# A minibinder against inositol-phosphate phosphatase

A phenylalanine on a strand, flanked by hydrophobic and acidic residues, marked the site on the target, inositol-phosphate phosphatase from a Betaproteobacteria bacterium. The binder was a helical protein of 64 residues. No binding was measured; every structure and outcome here was computed.

Target sequence: MASITSRYIVAQKIARKAGELAHDFFIRRRSLAIEAKGAQNYVTQADRTVEQLIFDELRREFPSDALLGEESASSFTASEDRVWVIDPVDGTHNFLRGARYYCVSIAYVEKGRREIGVVFDPEHDELFHAR

Starting binder: MSKEEKLELALLIAYAVIGEAAGVSPKEIEKILFSSDAFEKFKEKLKEIAKKNPEYQKLFTKRR

Structure prediction before any mutation:
Amino acid sequence: MASITSRYIVAQKIARKAGELAHDFFIRRRSLAIEAKGAQNYVTQADRTVEQLIFDELRREFPSDALLGEESASSFTASEDRVWVIDPVDGTHNFLRGARYYCVSIAYVEKGRREIGVVFDPEHDELFHAR
Amino acid sequence: MSKEEKLELALLIAYAVIGEAAGVSPKEIEKILFSSDAFEKFKEKLKEIAKKNPEYQKLFTKRR
């Protein structure tokens, strides 16, 4: 069974990788001059893609852990011992209007205890983390 | 649980873990979460604490 320390190290790595992908979407949105009608669809695509990256990485590293996010809402139960809670693009309002204040959030809960928090700001390359 | 509630939960948990490690009160974390610029205020608070107390530099990393 993977340790809290192993989860903490991997969560930071995944948050950076996810944030770099989110940043790529952000840069492309601005350079493409996407119209307002297409902006929401583009942001939705970015959110799903970043979430899928995080899920794939967490599932690969910790196959026994539960994942709570947009795509996995249907199977979550309060009795899960080890749960990851993901917000792939926090601050979507700022993302939509091109503001440089958005982040990736990854949290880990074990047996009801909040054990890990990671927040990555890809625009400023700042990773905030604790266990 | 709705999509919106799940996203709020992720924010709450991550900010709570990091804020607690930095010695930020639960009330102040809650105040930050309810603000319209929560992420900006969260970063400013952590950087302020780390500036005054170098031991809290371990809570964030900047590589570039």
């Amino acid at each position: 069974m993977a340790s809290i320390t192993s989860r903490y190290i991997v969560a930071q790595k995944i948050a950076r990788k996810a944030g770099e992908l989110a940043h790529d979407f952000f840069i492309r949105r601005r350079s493409l001059a996407i119209e307002a009608k297409g902006a929401q669809n583009y942001v939705t695509q970015a959110d799903r893609t970043v979430e899928q990256l995080i899920f794939d990485e967490l599932r690969r590293e910790f196959p026994s852990d539960a994942l709570l996010g947009e795509e996995s809402a249907s199977s979550f139960t309060a009795s899960e011992d080890r749960v990851w809670v993901i917000d792939p693009v926090d601050g979507t309002h700022n993302f939509l209007r091109g503001a440089r204040y958005y982040c990736v959030s990854i949290a880990y809960v074990e047996k009801g205890r909040r054990e890990i928090g990671v927040v990555f700001d890809p625009e400023h390359d700042e990773l905030f983390h604790a266990r | 649980m709705s999509k919106e509630e799940k996203l709020e939960l992720a924010l709450l948990i991550a900010y709570a873990v990091i804020g607690e490690a930095a010695g930020v009160s639960p009330k102040e974390i809650e105040k930050i979460l309810f603000s319209s610029d929560a992420f900006e205020k969260f970063k400013e608070k952590l950087k302020e604490i780390a500036k005054k107390n170098p031991e809290y530099q371990k809570l964030f990393t900047k590589r570039r």

Each trial was made from, and compared with, the best design so far, called the parent.

## Helix 1 and the binder's tail

Trial 1 changed L to M at position 11, which packed against target D90. The calculation favored it, and it became the parent. M11 kept that contact and binder K3 gained a salt bridge to target D47, perhaps because flexible methionine let the helix settle differently.

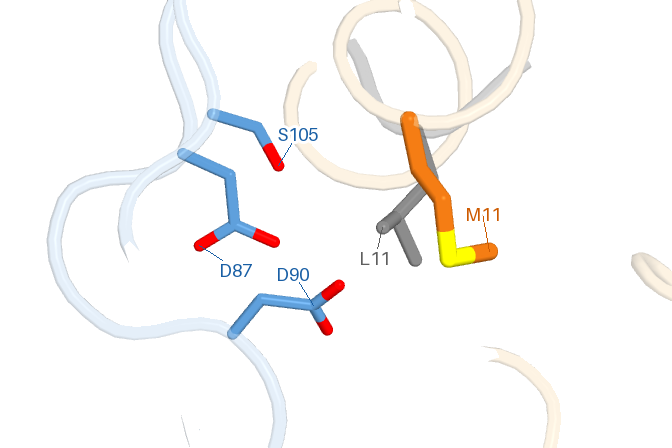
L to M at position 11 near target D87, D90 and S105, with the old side chain gray, the new one orange and the target blue. Each close-up shows one of several predicted models, with close polar atoms joined by dashes; the text counts only contacts that most of the models share.

Trial 2 changed K to R at position 47 and K to Y at position 62. Both lysines contacted target E126, and K62 also hydrogen-bonded to the target H124 backbone. The pair was disfavored. R47 kept a salt bridge to E126, but Y62 lost the hydrogen bond, a plausible cost.

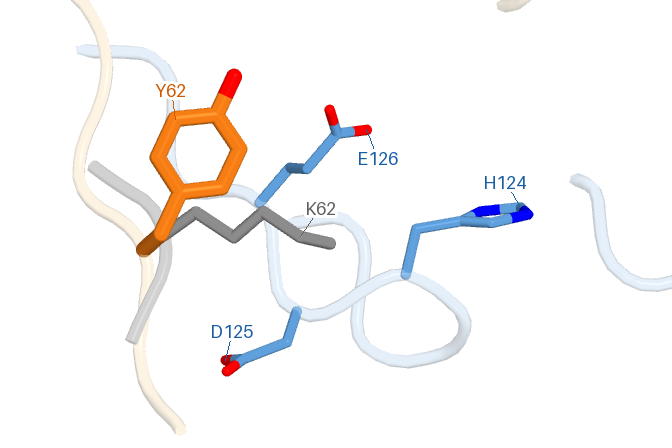
K to Y at position 62, beside target H124, D125 and E126.

Trial 3 changed A to V at position 14, which lightly touched the target strands around A107 and G117, and K to L at position 58, which grazed target H129. It was inferior by the score. V14 packed against the strands, but binder Y15 and I18 lost target V119, suggesting that the added bulk displaced its neighbors.

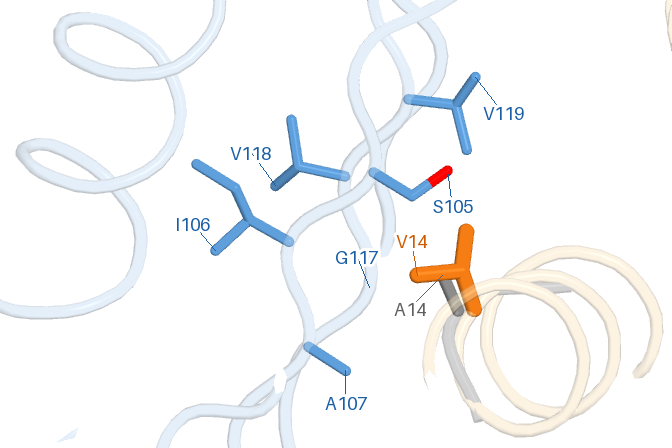
A to V at position 14, facing target A107, G117 and V119.

Trial 4 changed I to M at position 18, which lay on target G117–V119 and F128–A130, and T to A at position 61, which hydrogen-bonded to target L127 and H129. The calculation strongly disfavored it. No reliable pose emerged, so contacts could not explain the result.

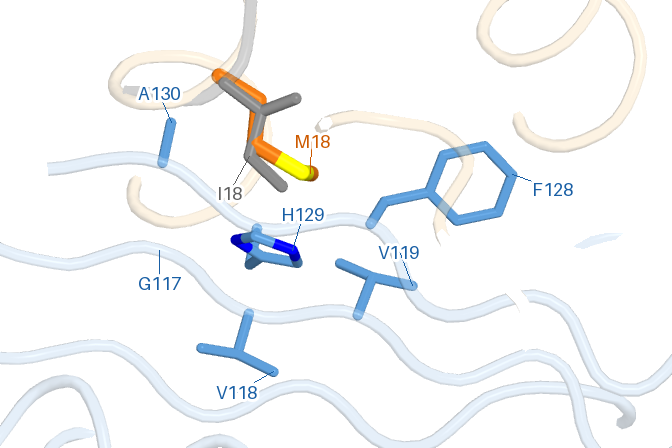
I to M at position 18, with target G117–V119 and F128–A130.

Trial 5 changed A to S at position 10, which rested on target V85, I86 and D87. This was predicted to destabilize the complex. S10 hydrogen-bonded to target S105 and the V85 and D87 backbones, but these bonds may not have repaid the cost of removing water from the hydroxyl.

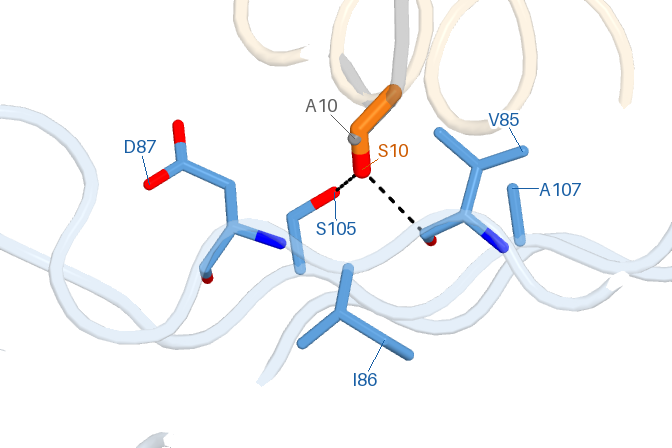
A to S at position 10, among target V85, D87 and S105.

Trial 6 changed K to L at position 58, near target H129, and L to K at position 59, which paired with the H129 backbone and contacted target A130. The variant was inferior by the score. Backbone pairing survived, but the A130 contact and binder T61's bond to H129 disappeared, probably loosening the tail.

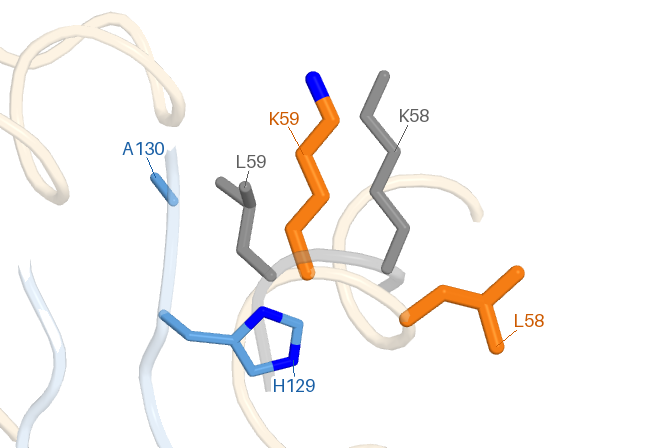
L to K at position 59 and K to L at position 58, by target H129 and A130.

Trial 7 changed K to E at position 6, E to V at position 40 and K to E at position 62. The old residues touched target L68 and G69, Y101, and H124 and E126, respectively. The calculation disfavored the set. V40 kept its contact, but E6 lost its packing and E62 sat near E126, where like charges likely repelled.

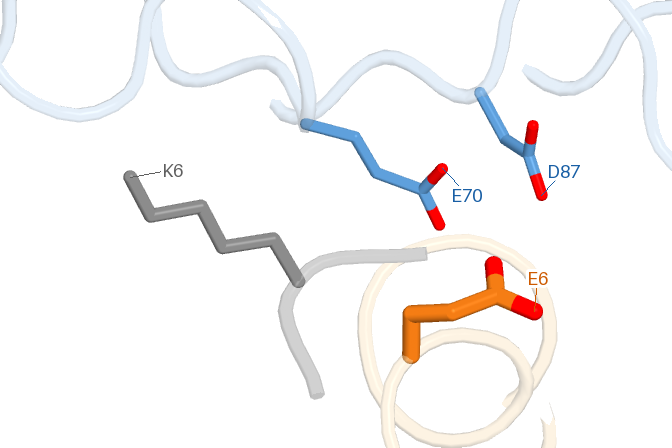
K to E at position 6 near target E70 and D87, with the old binder overlaid on the new pose.

## The strand face and its charged rim

Trial 8 changed A to I at position 14, in light contact with target A107 and its neighbors. This was predicted to destabilize the complex greatly. I14 reached target S105–A107 and V119, while binder K6 lost target L68 and binder A10 lost target V85. The larger side chain seemed to act as a wedge.

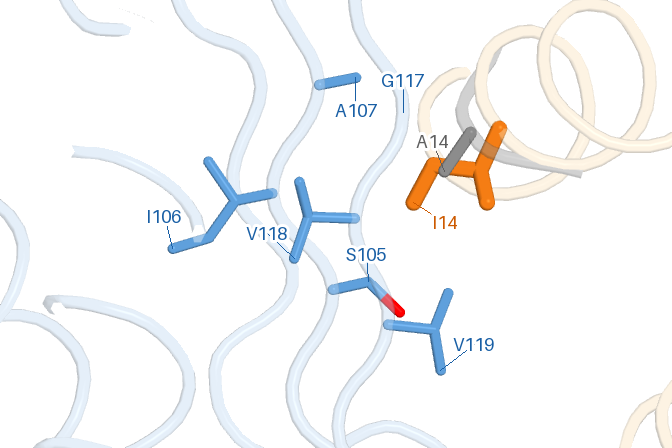
A to I at position 14, over target S105–A107 and G117–V119.

Trial 9 changed A to I at position 16, which grazed target R114, and F to M at position 39, which contacted target Y101–C103, V119 and D121. Superior by the score, it became the parent. I16 packed against R114, and binder M11 gained target V85 and D87, while M39 retained only C103. Better helix 1 packing may have been responsible, though neither change was isolated.

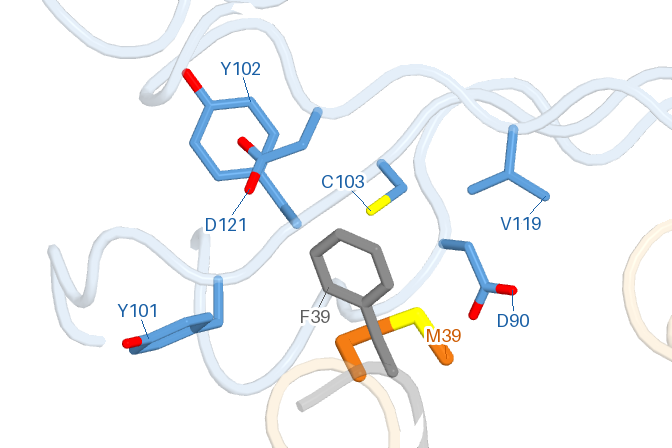
F to M at position 39, near target Y101, C103 and D121.

Trial 10 changed K to E at position 3, then without a steady contact, and E to K at position 20, which formed a salt bridge with target R114. It was strongly disfavored. The bridge vanished and the pose shifted, plausibly because lysine and arginine repelled each other.

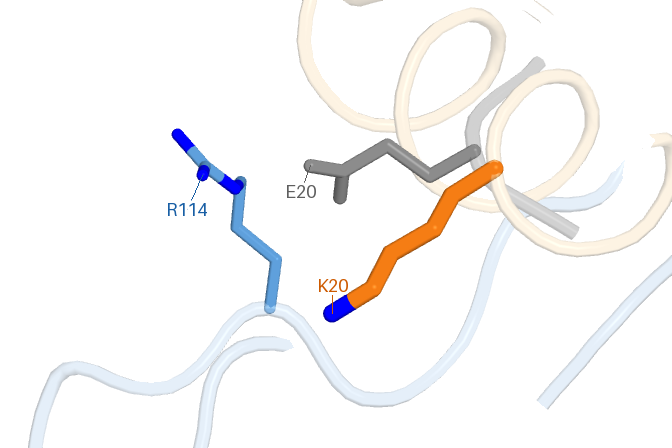
E to K at position 20, with target R114.

Trial 11 changed Y to Q at position 15, which hydrogen-bonded to target D90 and touched S105 and V119, and R to K at position 63, which formed a salt bridge with target D125. The result was far inferior by the score. Q15 only brushed V119, and K63 kept a backbone bond to D125 without the bridge. Either loss could have mattered.

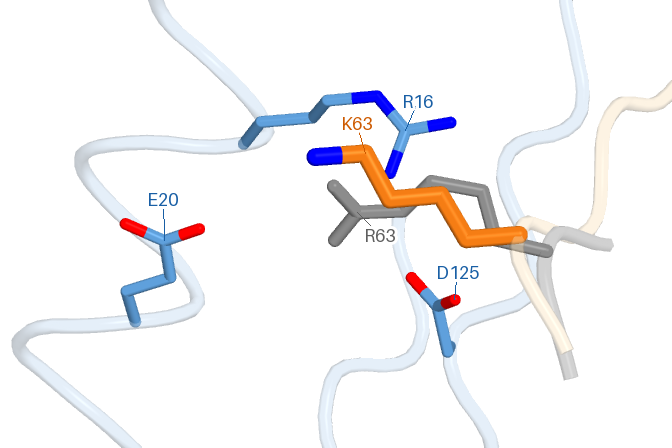
R to K at position 63, beside target R16, E20 and D125.

Trial 12 changed E to D at position 20, L to E at position 46 and R to N at position 64. The old residues engaged target R114, F128, and E123 and D125, respectively. The calculation heavily disfavored the variant and gave no dependable pose. Placing a charge against the F128 ring was one possible cause.

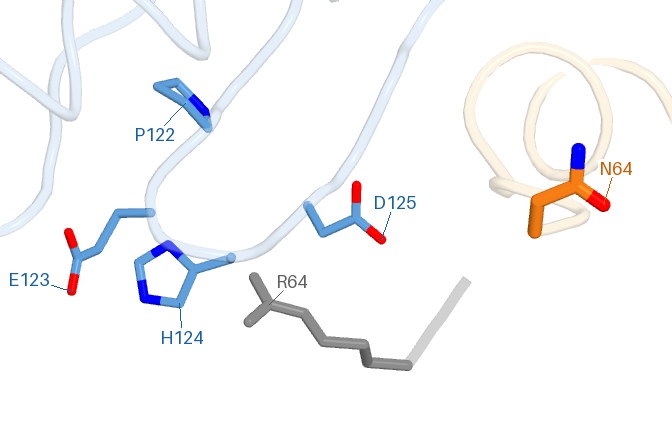
R to N at position 64 near target E123 and D125, with the variant overlaid on the parent's pose.

## The surface from target V85 to F128

Trial 13 changed A to I at position 10, which grazed target V85; A to M at position 50, which had no steady contact; and F to L at position 60, which lay against target F128. The set was predicted to stabilize the complex and became the parent. I10 packed against V85, M50 reached F128, and L60 spanned target E126–F128. Broader hydrophobic coverage was the likely shared benefit.

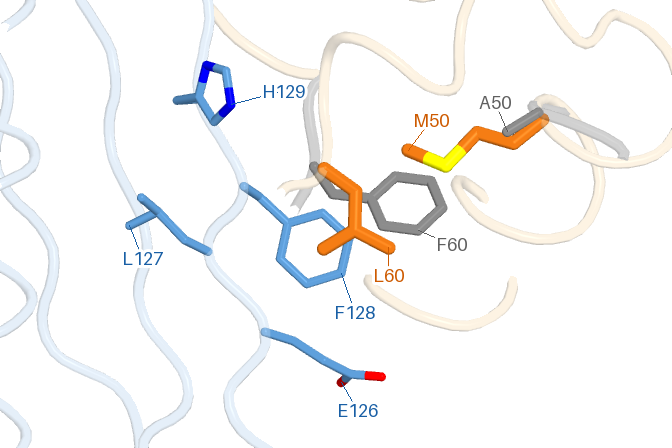
F to L at position 60 and A to M at position 50, around target E126–H129.

Trial 14 changed A to I at position 14 in this parent, where alanine rested on target A107 and G117. It was disfavored. I14 contacted target V85 and S105–A107, but binder I13 lost target A107 and V109, again suggesting crowding.

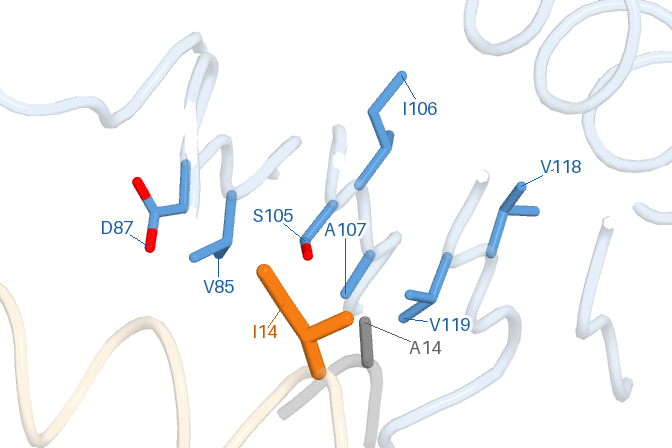
A to I at position 14, among target V85, S105 and A107.

Trial 15 changed Y to R at position 15, P to L at position 26 and K to M at position 58. Y15 had contacted target D90, S105 and V119, P26 had grazed target R114, and K58 had a backbone bond to target H129. The variant was far inferior by the score. R15 formed a salt bridge with D90 but lost the ring's packing, and the other two contacts faded. Charge pairing apparently could not offset these losses.

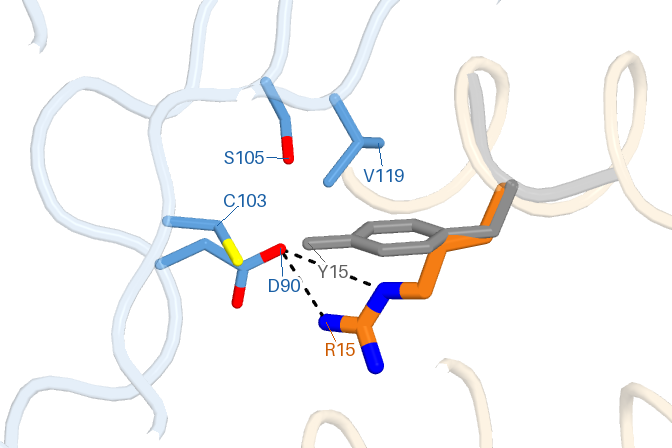
Y to R at position 15, near target D90, S105 and V119.

Trial 16 changed E to K at position 20 and P to K at position 26, both near target R114, and K to E at position 58, bonded to target H129. The calculation strongly disfavored it. Without a trustworthy pose, repulsion between the new lysines and R114 remained a conjecture.

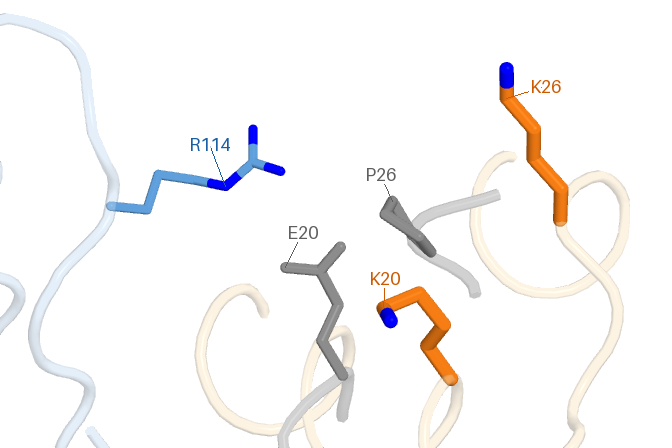
E to K at position 20 and P to K at position 26 near target R114, with the variant overlaid on the parent's pose.

Trial 17 changed I to A at position 13, which contacted target A107, V109 and R114, and I to L at position 18, which covered target G117–V119, F128 and H129. It was about level by the score, and the parent stayed. A13 made only slight contact and binder E20 lost its salt bridge, while L18 still reached V119 and F128. New contacts from binder K6 and L9 may have compensated.

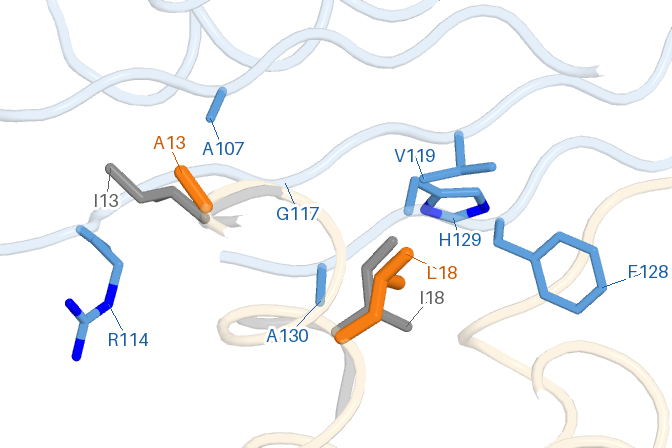
I to L at position 18 and I to A at position 13, with target A107, R114, V119 and F128.

Trial 18 changed M to F at position 39, which touched target C103, and K to T at position 62, which formed a salt bridge with target E126. The calculation showed no clear preference, so neither was kept. F39 regained its wider contacts and T62 lost the bridge; the effects may have cancelled or both been small.

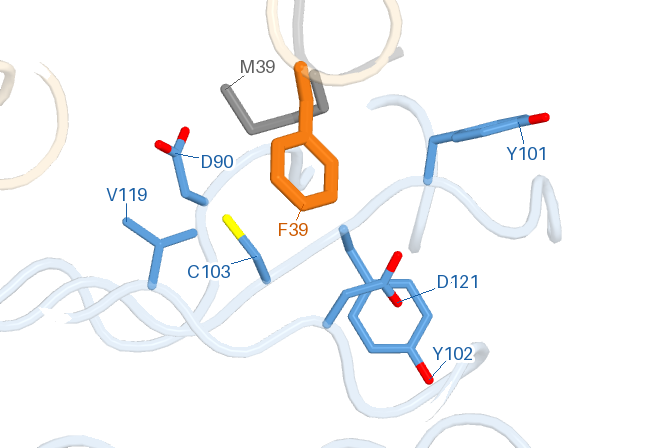
M to F at position 39, beside target Y101–C103, V119 and D121.

## The whole interface

The best design came from trial 13, carrying I10, M11, I16, M39, M50 and L60. It was far superior to the start by the score, with a confidently predicted interface.

Final binder: MSKEEKLELIMLIAYIVIGEAAGVSPKEIEKILFSSDAMEKFKEKLKEIMKKNPEYQKLLTKRR

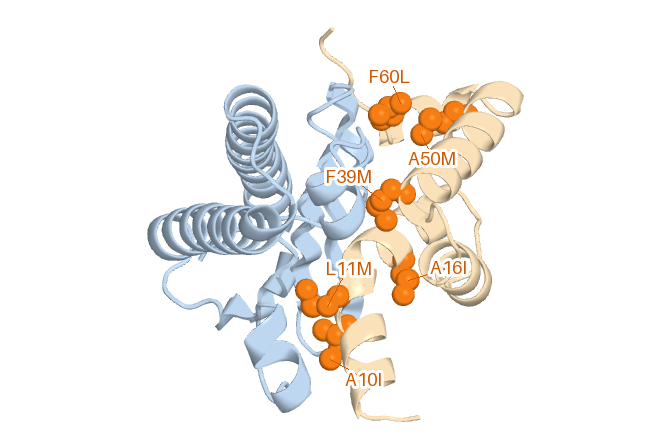
The final complex, with the target pale blue, the binder pale orange and side chains that differ from the start as orange spheres.

The predictions favored a hydrophobic helix on the target's strands, with nonpolar binder residues at 10, 11, 16, 17 and 18, a small alanine at 14, and tyrosine at 15 reaching target D90. Binder L46, M50 and L60 covered target F128, while positions 59 and 61 paired with the target backbone. At the rim, the favored design set binder E20 against target R114, and binder K43, K47 and K62 against the acidic patch of target D121 and E126.

The clearest things to avoid were bulk at 14 and serine at 10, both disfavored as single changes. Combined changes argued, less directly, against lysine at 20, acids at 46 or 62, and giving up binder Y15 or L59.